Client: One glutamate on my target meets three binder side chains at once. The target is a glycosyltransferase family 4 protein from Listeria aquatica, possibly a single domain of it, and the binder is a nanobody.

Target sequence: MFILCVVSKKKVVQLRLIGPIDEGLKKTLQNYSITHGIDQQIQFLGRLGYREIWEELRQTDLGLCLLHPVPNYVESLPTKFFEYMAAGVPIVASNFPLWEEFFAINHVGLTCSPYQIEQLAGELAEIIETDDLLKFWANEGRRRFLEDYCWEQEEAKLIAFYKEVSVK

Starting nanobody: EVQLVESGGGLVQTGDSLRLSCAASGSTSGIGIMAWFRQAPGKQRELVARVFLSGITSYADFAKVRFTISRDTAKQTVYLQMSSLRPEDTAVYYCAVYYYGPMYWGQGTQVTVSS

This is the structural model for those sequences.
Amino acid sequence: MFILCVVSKKKVVQLRLIGPIDEGLKKTLQNYSITHGIDQQIQFLGRLGYREIWEELRQTDLGLCLLHPVPNYVESLPTKFFEYMAAGVPIVASNFPLWEEFFAINHVGLTCSPYQIEQLAGELAEIIETDDLLKFWANEGRRRFLEDYCWEQEEAKLIAFYKEVSVK
Amino acid sequence: EVQLVESGGGLVQTGDSLRLSCAASGSTSGIGIMAWFRQAPGKQRELVARVFLSGITSYADFAKVRFTISRDTAKQTVYLQMSSLRPEDTAVYYCAVYYYGPMYWGQGTQVTVSS
């Protein structure tokens, strides 16, 4: 599931959720948003195709990947990082040691504790207000993707396109 | 350009305290977030704490209770007060800053905590 932040010029934050979500959790979030007058700032987009996900990413100012530690997650890099980088989307992610090293090398955003919720809220608020950092992380993510990671991703897209054209 | 110099490391006993300092010099007006990282032998570098432009602070889970980060804007210096030190805190401690976006790193200062 993608959790995407879109920030307007007036610093109004829109949150766009892509992917399946438990109906009970969705109702809880919707009720919370209505009660606090932020229902217009949260959009549940459901499952989207690859093209639509790309279109949402290109409009996104900050991408989230905030997971609780489980052995499988802490030992690998999520594919979302490369999708965010390719789209020029800065990242806030869980502070797993492997992920922290990746961020230190690639300068694509910040890692934060998924457990310290009040601290996380403060960090997100600071980041959203800091246009220079967001722009730098976006540009670095795109640059790093193109330099070191892009051929595996772009080759797959190109191969799929040629297969589609050739069948016709 | 900005240059970072860490100091205050050394060999201490379990339960001791240390205060690390990192002085920034050069063109310091572009310094944003200031942070401390550490790297223990055979492990990956990890965040310890950081302080944002507004003065808010954030900490790694292991550091929240025992460590305090602070910033002296007049001296362009960031501090890490470490207390109740344990052998697992043994590491090279690195100062880092975001300077108009990019990260800059100090050379590191060794902290060794004996049992």

Numbering each chain sequentially, without an antibody scheme, what surrounds that glutamate?

Consultant: That is target Glu123, on a helix, met by binder Arg50, Phe52 and Ser58 from CDR2. Nearby target Glu126 contacts binder Phe52, Ser54 and Ile56. Binder Ile33, Tyr98 and Pro102 rest on the target's hydrophobic Leu133, Leu110 and Phe136, respectively. These structures and every binding effect here are computed, so however plausible, none is a measurement.

Client: All swaps are in the binder, and each step is compared with the parent, the best design so far. Does p.Arg50His + p.Phe52Tyr + p.Tyr98Gln strengthen or weaken the complex?

Consultant: It greatly weakens it, by prediction, and no reliable pose emerges. In the parent, all three residues touch target Leu110, while Arg50 also forms a salt bridge with target Glu123 and a hydrogen bond to the backbone of target Thr111. Disturbing that cluster probably costs too much, though no single swap can be blamed.

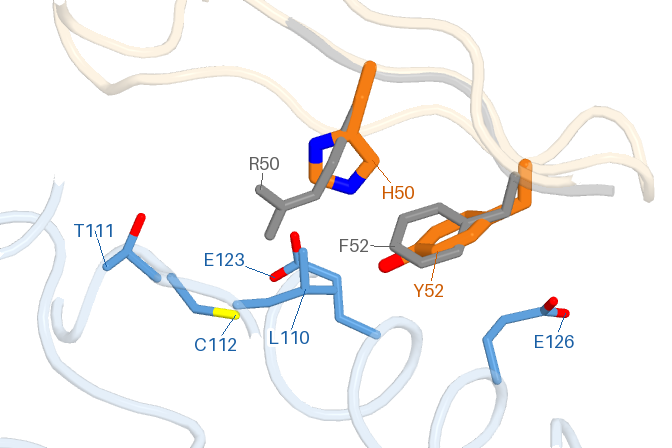
Swaps p.Phe52Tyr + p.Arg50His overlaid on the parent's pose near target Leu110, Thr111, Glu123 and Glu126, with old side chains gray, new ones orange and target residues blue. In every panel, a dashed line is a polar contact in that particular model; some don't hold up in repeat predictions, and the text doesn't count them.

Client: Can the p.Met103Arg variant out-bind the parent?

Consultant: Yes, it is predicted to. In CDR3, Met103 only grazes target His107, whereas arginine forms a salt bridge with target Glu100 and lies against target Ala104. Binder Phe37, in the framework, also gains contact with that glutamate. A long, positive side chain seems to suit this acidic spot, and the variant becomes the parent.

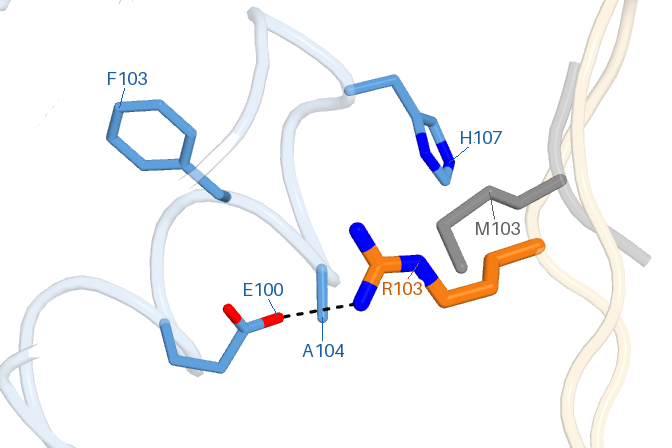
Swap p.Met103Arg beside target Glu100, Ala104 and His107.

Client: Is binding impaired by p.Ile56Val?

Consultant: No, predicted binding is preserved. Ile56 leans on target Glu126, while the shorter valine just brushes it and target Gly122. That hydrophobic contact apparently contributes little. With no gain, the parent stays.

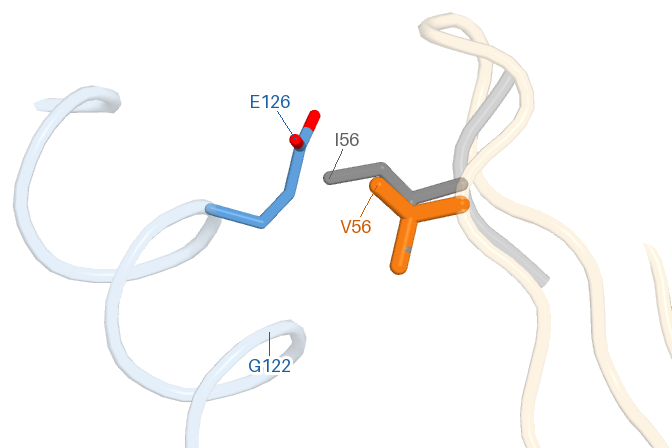
Swap p.Ile56Val beside target Gly122 and Glu126.

Client: Does the p.Tyr100Lys variant hold on to the target more tightly?

Consultant: Seemingly yes, in the model. Yet CDR3's Tyr100 touches and hydrogen-bonds to target Asp132, and lysine finds no lasting partner. Elsewhere, binder Tyr98 and Pro102 gain contact with target Leu133 and Phe136, while binder Phe37, Gln44 and Phe52 each lose a contact. The contacts don't clearly explain the gain, although positive charge may help near an acidic surface. Lys100 is carried forward.

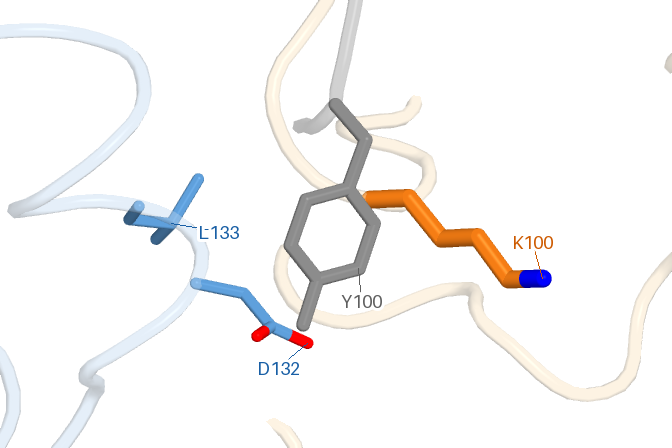
Swap p.Tyr100Lys near target Asp132 and Leu133.

Client: Does p.Ser58Ile + p.Pro102Arg + p.Arg103Gln leave binding intact?

Consultant: No, it badly impairs predicted binding, and the pose shifts. Ser58 hydrogen-bonds to target Glu123, which an isoleucine side chain cannot do; Ile58 ends up against target Asp132. Position 102 leaves target Phe136, Gln103 has no stable contact, and binder Arg50 loses target Leu110 and Thr111. Any of the swaps could drive this rearrangement.

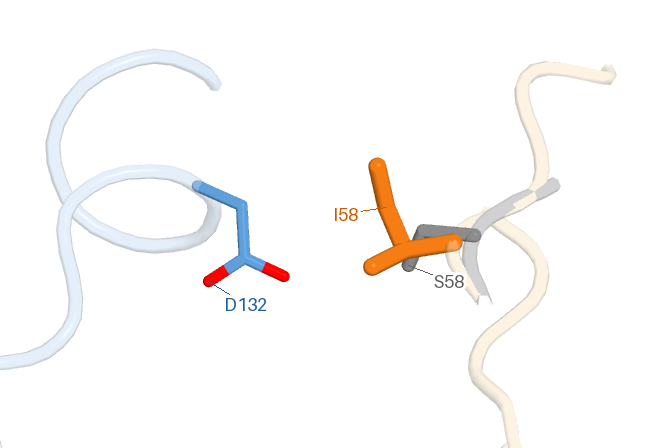
Swap p.Ser58Ile near target Asp132, with the old binder overlaid on the new pose.

Client: Does p.Ile56Asn strengthen or weaken the complex?

Consultant: Neither, as modelled. Asparagine keeps the contact with target Glu126 and adds a hydrogen bond, while binder Tyr98 loses target Leu110. The changes may offset each other, or the new bond may merely replace one to water. Ile56 stays.

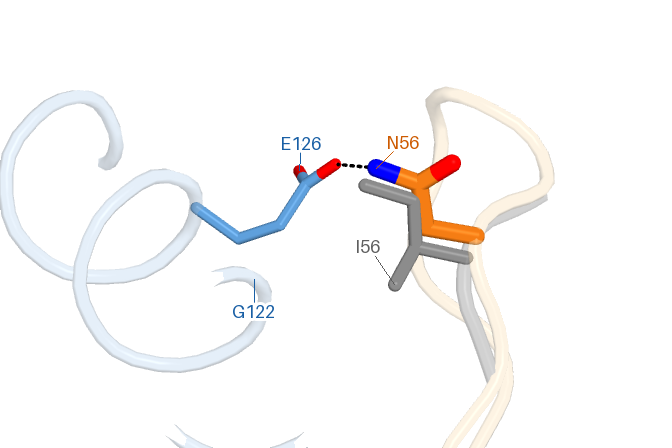
Swap p.Ile56Asn beside target Gly122 and Glu126.

Client: Can the p.Arg103Ile variant out-bind the parent?

Consultant: No, it is predicted to fall short. In this parent, Arg103 merely skims target Ala104. Isoleucine settles against target His107, and binder Phe52 regains target Leu110, so packing doesn't explain the decline. Losing the positive charge near target Glu100 might.

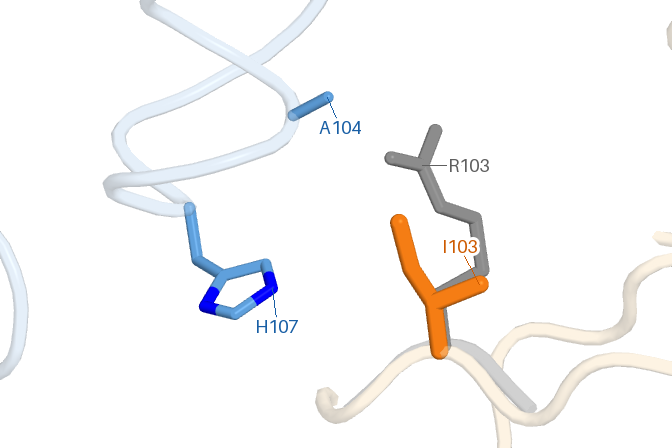
Swap p.Arg103Ile beside target Ala104 and His107.

Client: Is binding impaired by p.Phe52Tyr + p.Ile56Val + p.Tyr59Asn?

Consultant: Yes, severely, according to a prediction that cannot place the binder with confidence. In the parent, Phe52 lies across target Glu123 and Glu126, and the backbone of Tyr59 hydrogen-bonds to target Gln116 and Gln119. Val56 alone is tolerated, so suspicion falls on the added hydroxyl at 52, the lost ring at 59, or the combination.

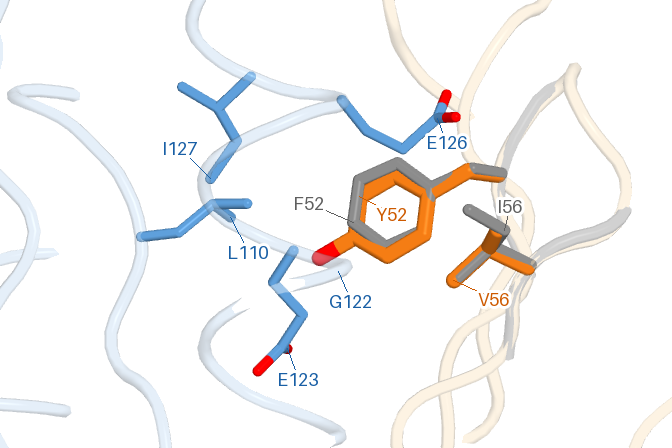
Swaps p.Phe52Tyr + p.Ile56Val overlaid on the parent's pose near target Leu110, Glu123 and Glu126.

Client: Does the p.Ile33Trp + p.Ser58Gln + p.Pro102Trp variant hold on more tightly?

Consultant: Seemingly not; its predicted grip loosens drastically, with no dependable pose. The parent has CDR1's Ile33 on target Leu133, Ser58 on target Gln119 and Glu123, and Pro102 on target Phe136. All three replacements are larger, so crowding is a reasonable guess.

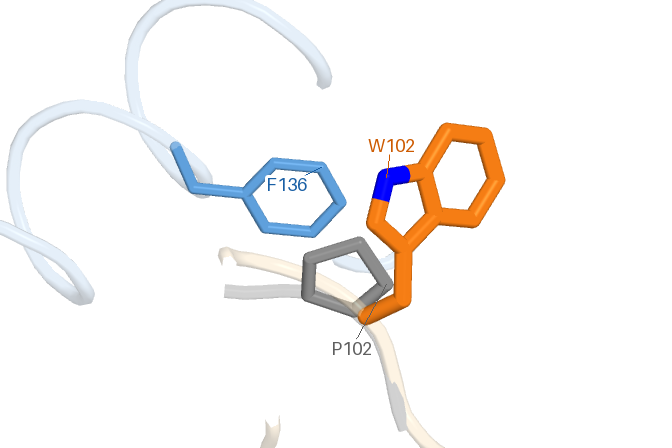
Swap p.Pro102Trp overlaid on the parent's pose beside target Phe136.

Client: Does p.Tyr59Lys + p.Gly101Ile + p.Arg103Met leave binding intact?

Consultant: No, computed binding drops sharply. Lys59 keeps the backbone hydrogen bonds, and positions 101 and 103 touch the target only lightly before and after. However, binder Ile56, Tyr98 and Pro102 lose target Glu126, Leu133 and Phe136, respectively. Replacing a flexible glycine may reshape CDR3, and the charge at 103 is gone, but these effects can't be separated.

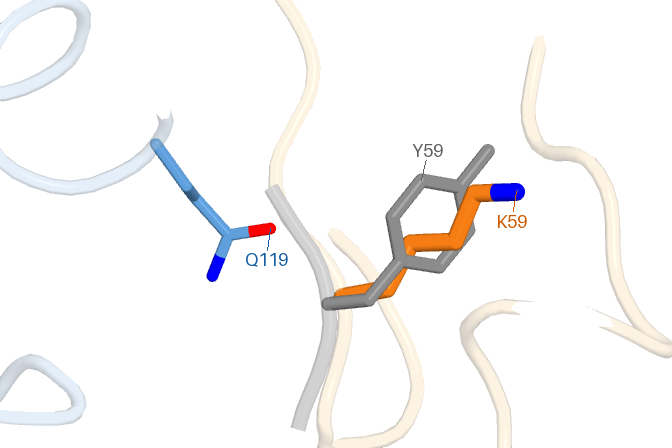
Swap p.Tyr59Lys beside target Gln119.

Client: Does p.Phe52Leu strengthen or weaken the complex?

Consultant: It weakens it greatly in the prediction. Leucine still touches target Glu123 and Glu126. Binder Ile56 moves from target Glu126 to Gly122, and binder Ile33 and Phe37 even gain contacts, so the contacts alone don't account for the loss. Perhaps phenylalanine's broad, flat ring covers the glutamates' carbon stems in a way branched leucine cannot.

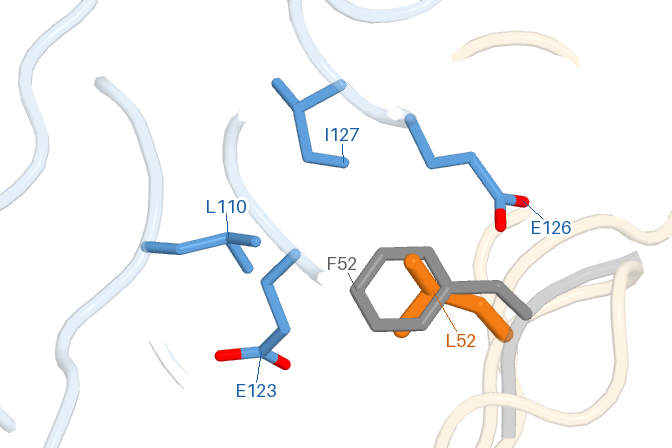
Swap p.Phe52Leu among target Leu110, Glu123, Glu126 and Ile127.

Client: Can the p.Arg50Gly + p.Phe52Arg + p.Ile56Leu variant out-bind the parent?

Consultant: No, it is predicted to fall far short, without a credible pose. Glycine removes the side chain that links binder position 50 to target Leu110, Thr111 and Glu123. The other swaps alter both hydrophobic residues on target Glu126. An arginine at 52 apparently cannot make up for all that, despite the acidic neighbours.

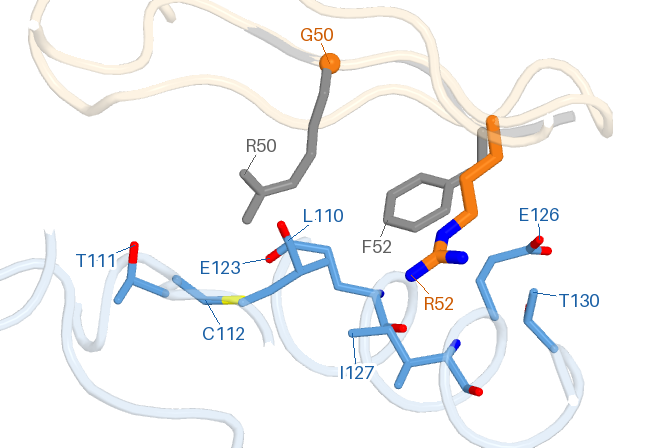
Swaps p.Phe52Arg + p.Arg50Gly overlaid on the parent's pose near target Leu110, Thr111, Glu123 and Glu126.

Client: Is binding impaired by p.Phe52Arg + p.Ser58Thr + p.Tyr59Ile?

Consultant: Yes, predicted binding is heavily impaired, and the pose is again uncertain. Arg50 remains this time, but the ring over target Glu123 and Glu126 is gone. Branched side chains also arrive at 58 and 59, where the parent meets target Gln116, Gln119 and Glu123. This fits a need for Phe52 without isolating it.

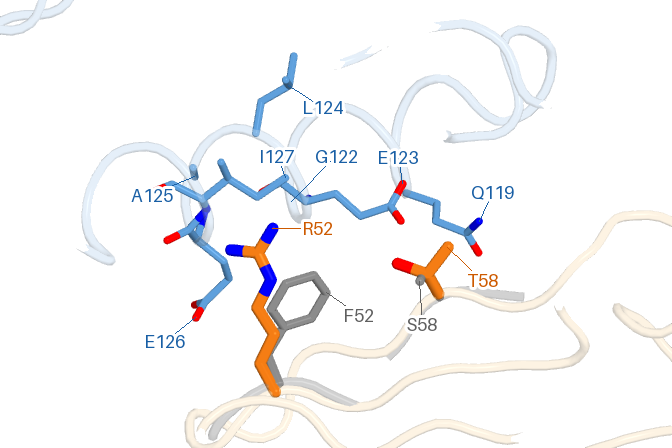
Swaps p.Phe52Arg + p.Ser58Thr overlaid on the parent's pose near target Gln119, Glu123 and Glu126.

Client: Does the p.Arg103His variant hold on more tightly?

Consultant: Seemingly not; its modelled grip loosens. Histidine trades a faint touch on target Ala104 for contact with target His107 and a hydrogen bond to target Trp137. Binder Lys100 gains target Asp132, while binder Pro102 loses target Phe136. Histidine is mostly uncharged, so like methionine and isoleucine it may lack the attraction arginine offers.

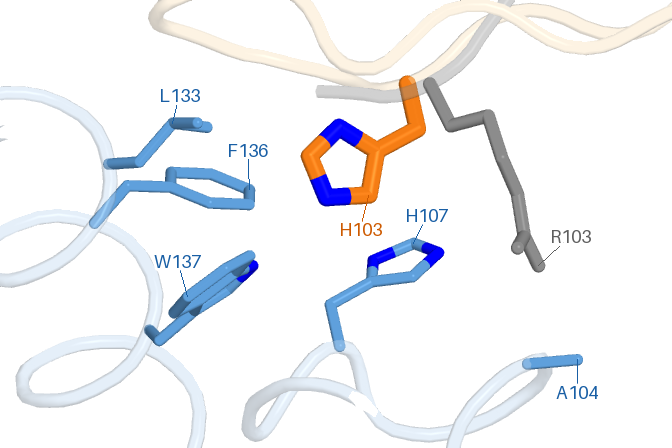
Swap p.Arg103His among target Ala104, His107, Phe136 and Trp137.

Client: Does p.Ile56Arg + p.Tyr99Ser + p.Gly101Ser leave binding intact?

Consultant: Yes, and it is predicted to improve it. Arg56 lies along target Gly122 and Glu126 and adds a salt bridge to the latter. Ser99 grazes target Leu133 and Phe136, where tyrosine has no steady partner, and position 101 stays in only light contact. Binder Arg50 gains a salt bridge to target Glu100, and binder Phe37 and Gln44 regain contacts, though binder Tyr98 loses target Leu133. Charge pairing is a plausible cause, but the swaps share the credit, and all three enter the parent.

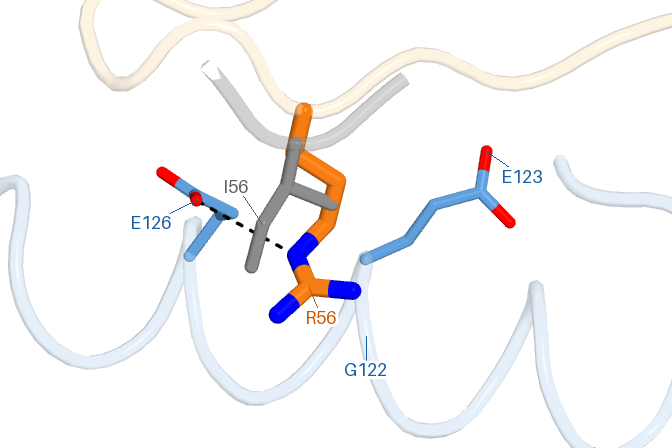
Swap p.Ile56Arg beside target Gly122, Glu123 and Glu126.

Client: Does p.Ile33Leu + p.Ser99Glu + p.Lys100Gly strengthen or weaken the complex?

Consultant: It weakens it, by prediction. Leu33 only brushes target Leu133, where isoleucine sits firmly, and Glu99 just skims target Phe136. Gly100 gives up lysine's contact with target Asp132 for a backbone hydrogen bond to target Trp137. Despite some new contacts, binder Phe37 and Arg50 both lose target Glu100. Making CDR3 more negative may work against this acidic site.

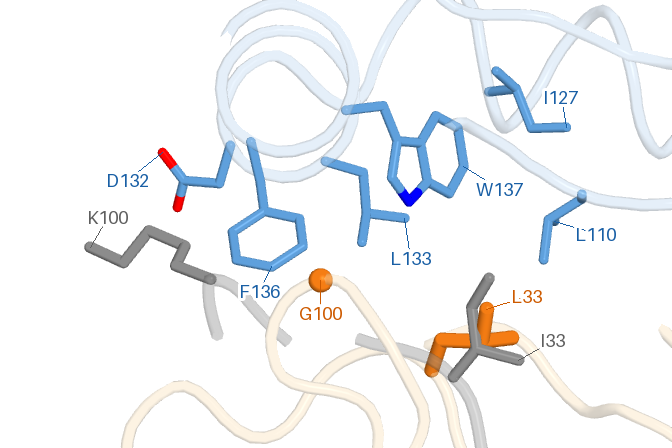
Swaps p.Lys100Gly + p.Ile33Leu near target Leu110, Asp132, Leu133 and Trp137.

Client: Can the p.Tyr98Thr variant out-bind the parent?

Consultant: No, it falls far short in the model. The CDR3 tyrosine reaches target Leu110, whereas threonine only grazes target Leu133 and Trp137. Binder Arg50 also loses its salt bridge to target Glu100, and a new hydrogen bond from binder Arg56 to the backbone of target Gly122 seems little compensation. The large ring probably fills space that threonine leaves empty.

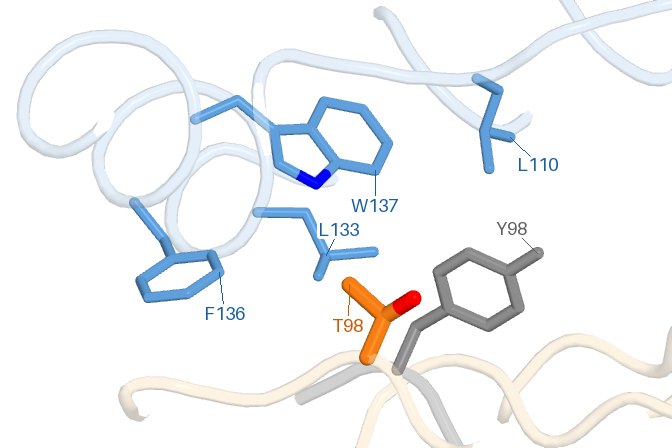
Swap p.Tyr98Thr among target Leu110, Leu133, Phe136 and Trp137.

Client: Which design comes out best overall?

Consultant: The one carrying p.Ile56Arg + p.Tyr99Ser + p.Tyr100Lys + p.Gly101Ser + p.Met103Arg. Its interface is modelled with confidence, and its predicted binding is far better than the start's.

Final nanobody: EVQLVESGGGLVQTGDSLRLSCAASGSTSGIGIMAWFRQAPGKQRELVARVFLSGRTSYADFAKVRFTISRDTAKQTVYLQMSSLRPEDTAVYYCAVYSKSPRYWGQGTQVTVSS

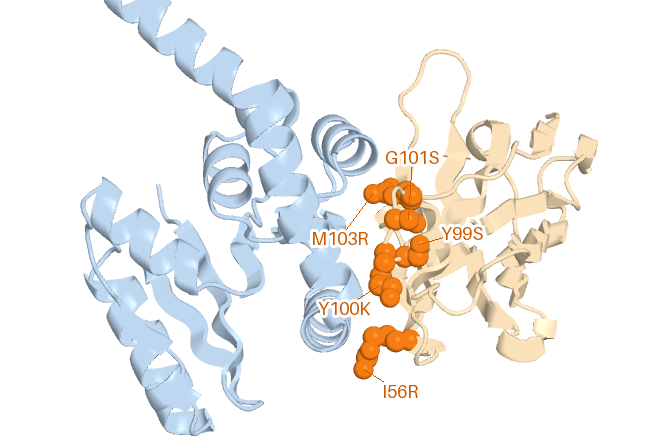
The final complex, with the target pale blue, the binder pale orange and side chains differing from the start as orange spheres.

Client: So what does this target want from a binder?

Consultant: The predictions favor an aromatic core with positive charges around it. Binder Phe52 and Tyr98 converge on target Leu110, and shrinking either alone is very costly. Binder Arg50 links target Glu100, Thr111 and Glu123, and a small Ser58 hydrogen-bonds to that last glutamate. Both look worth keeping, as do Ile33, Tyr59 and Pro102, though these five change only in combinations.

At the edges, the predictions favor binder Arg103 near target Glu100 and Lys100 near target Asp132. Binder position 56 tolerates valine or asparagine, and the best design uses arginine there to pair with target Glu126. They argue against replacing the core rings, removing the charge at 103 and, less certainly, adding bulk at 33, 58 and 102 together or making CDR3 more acidic.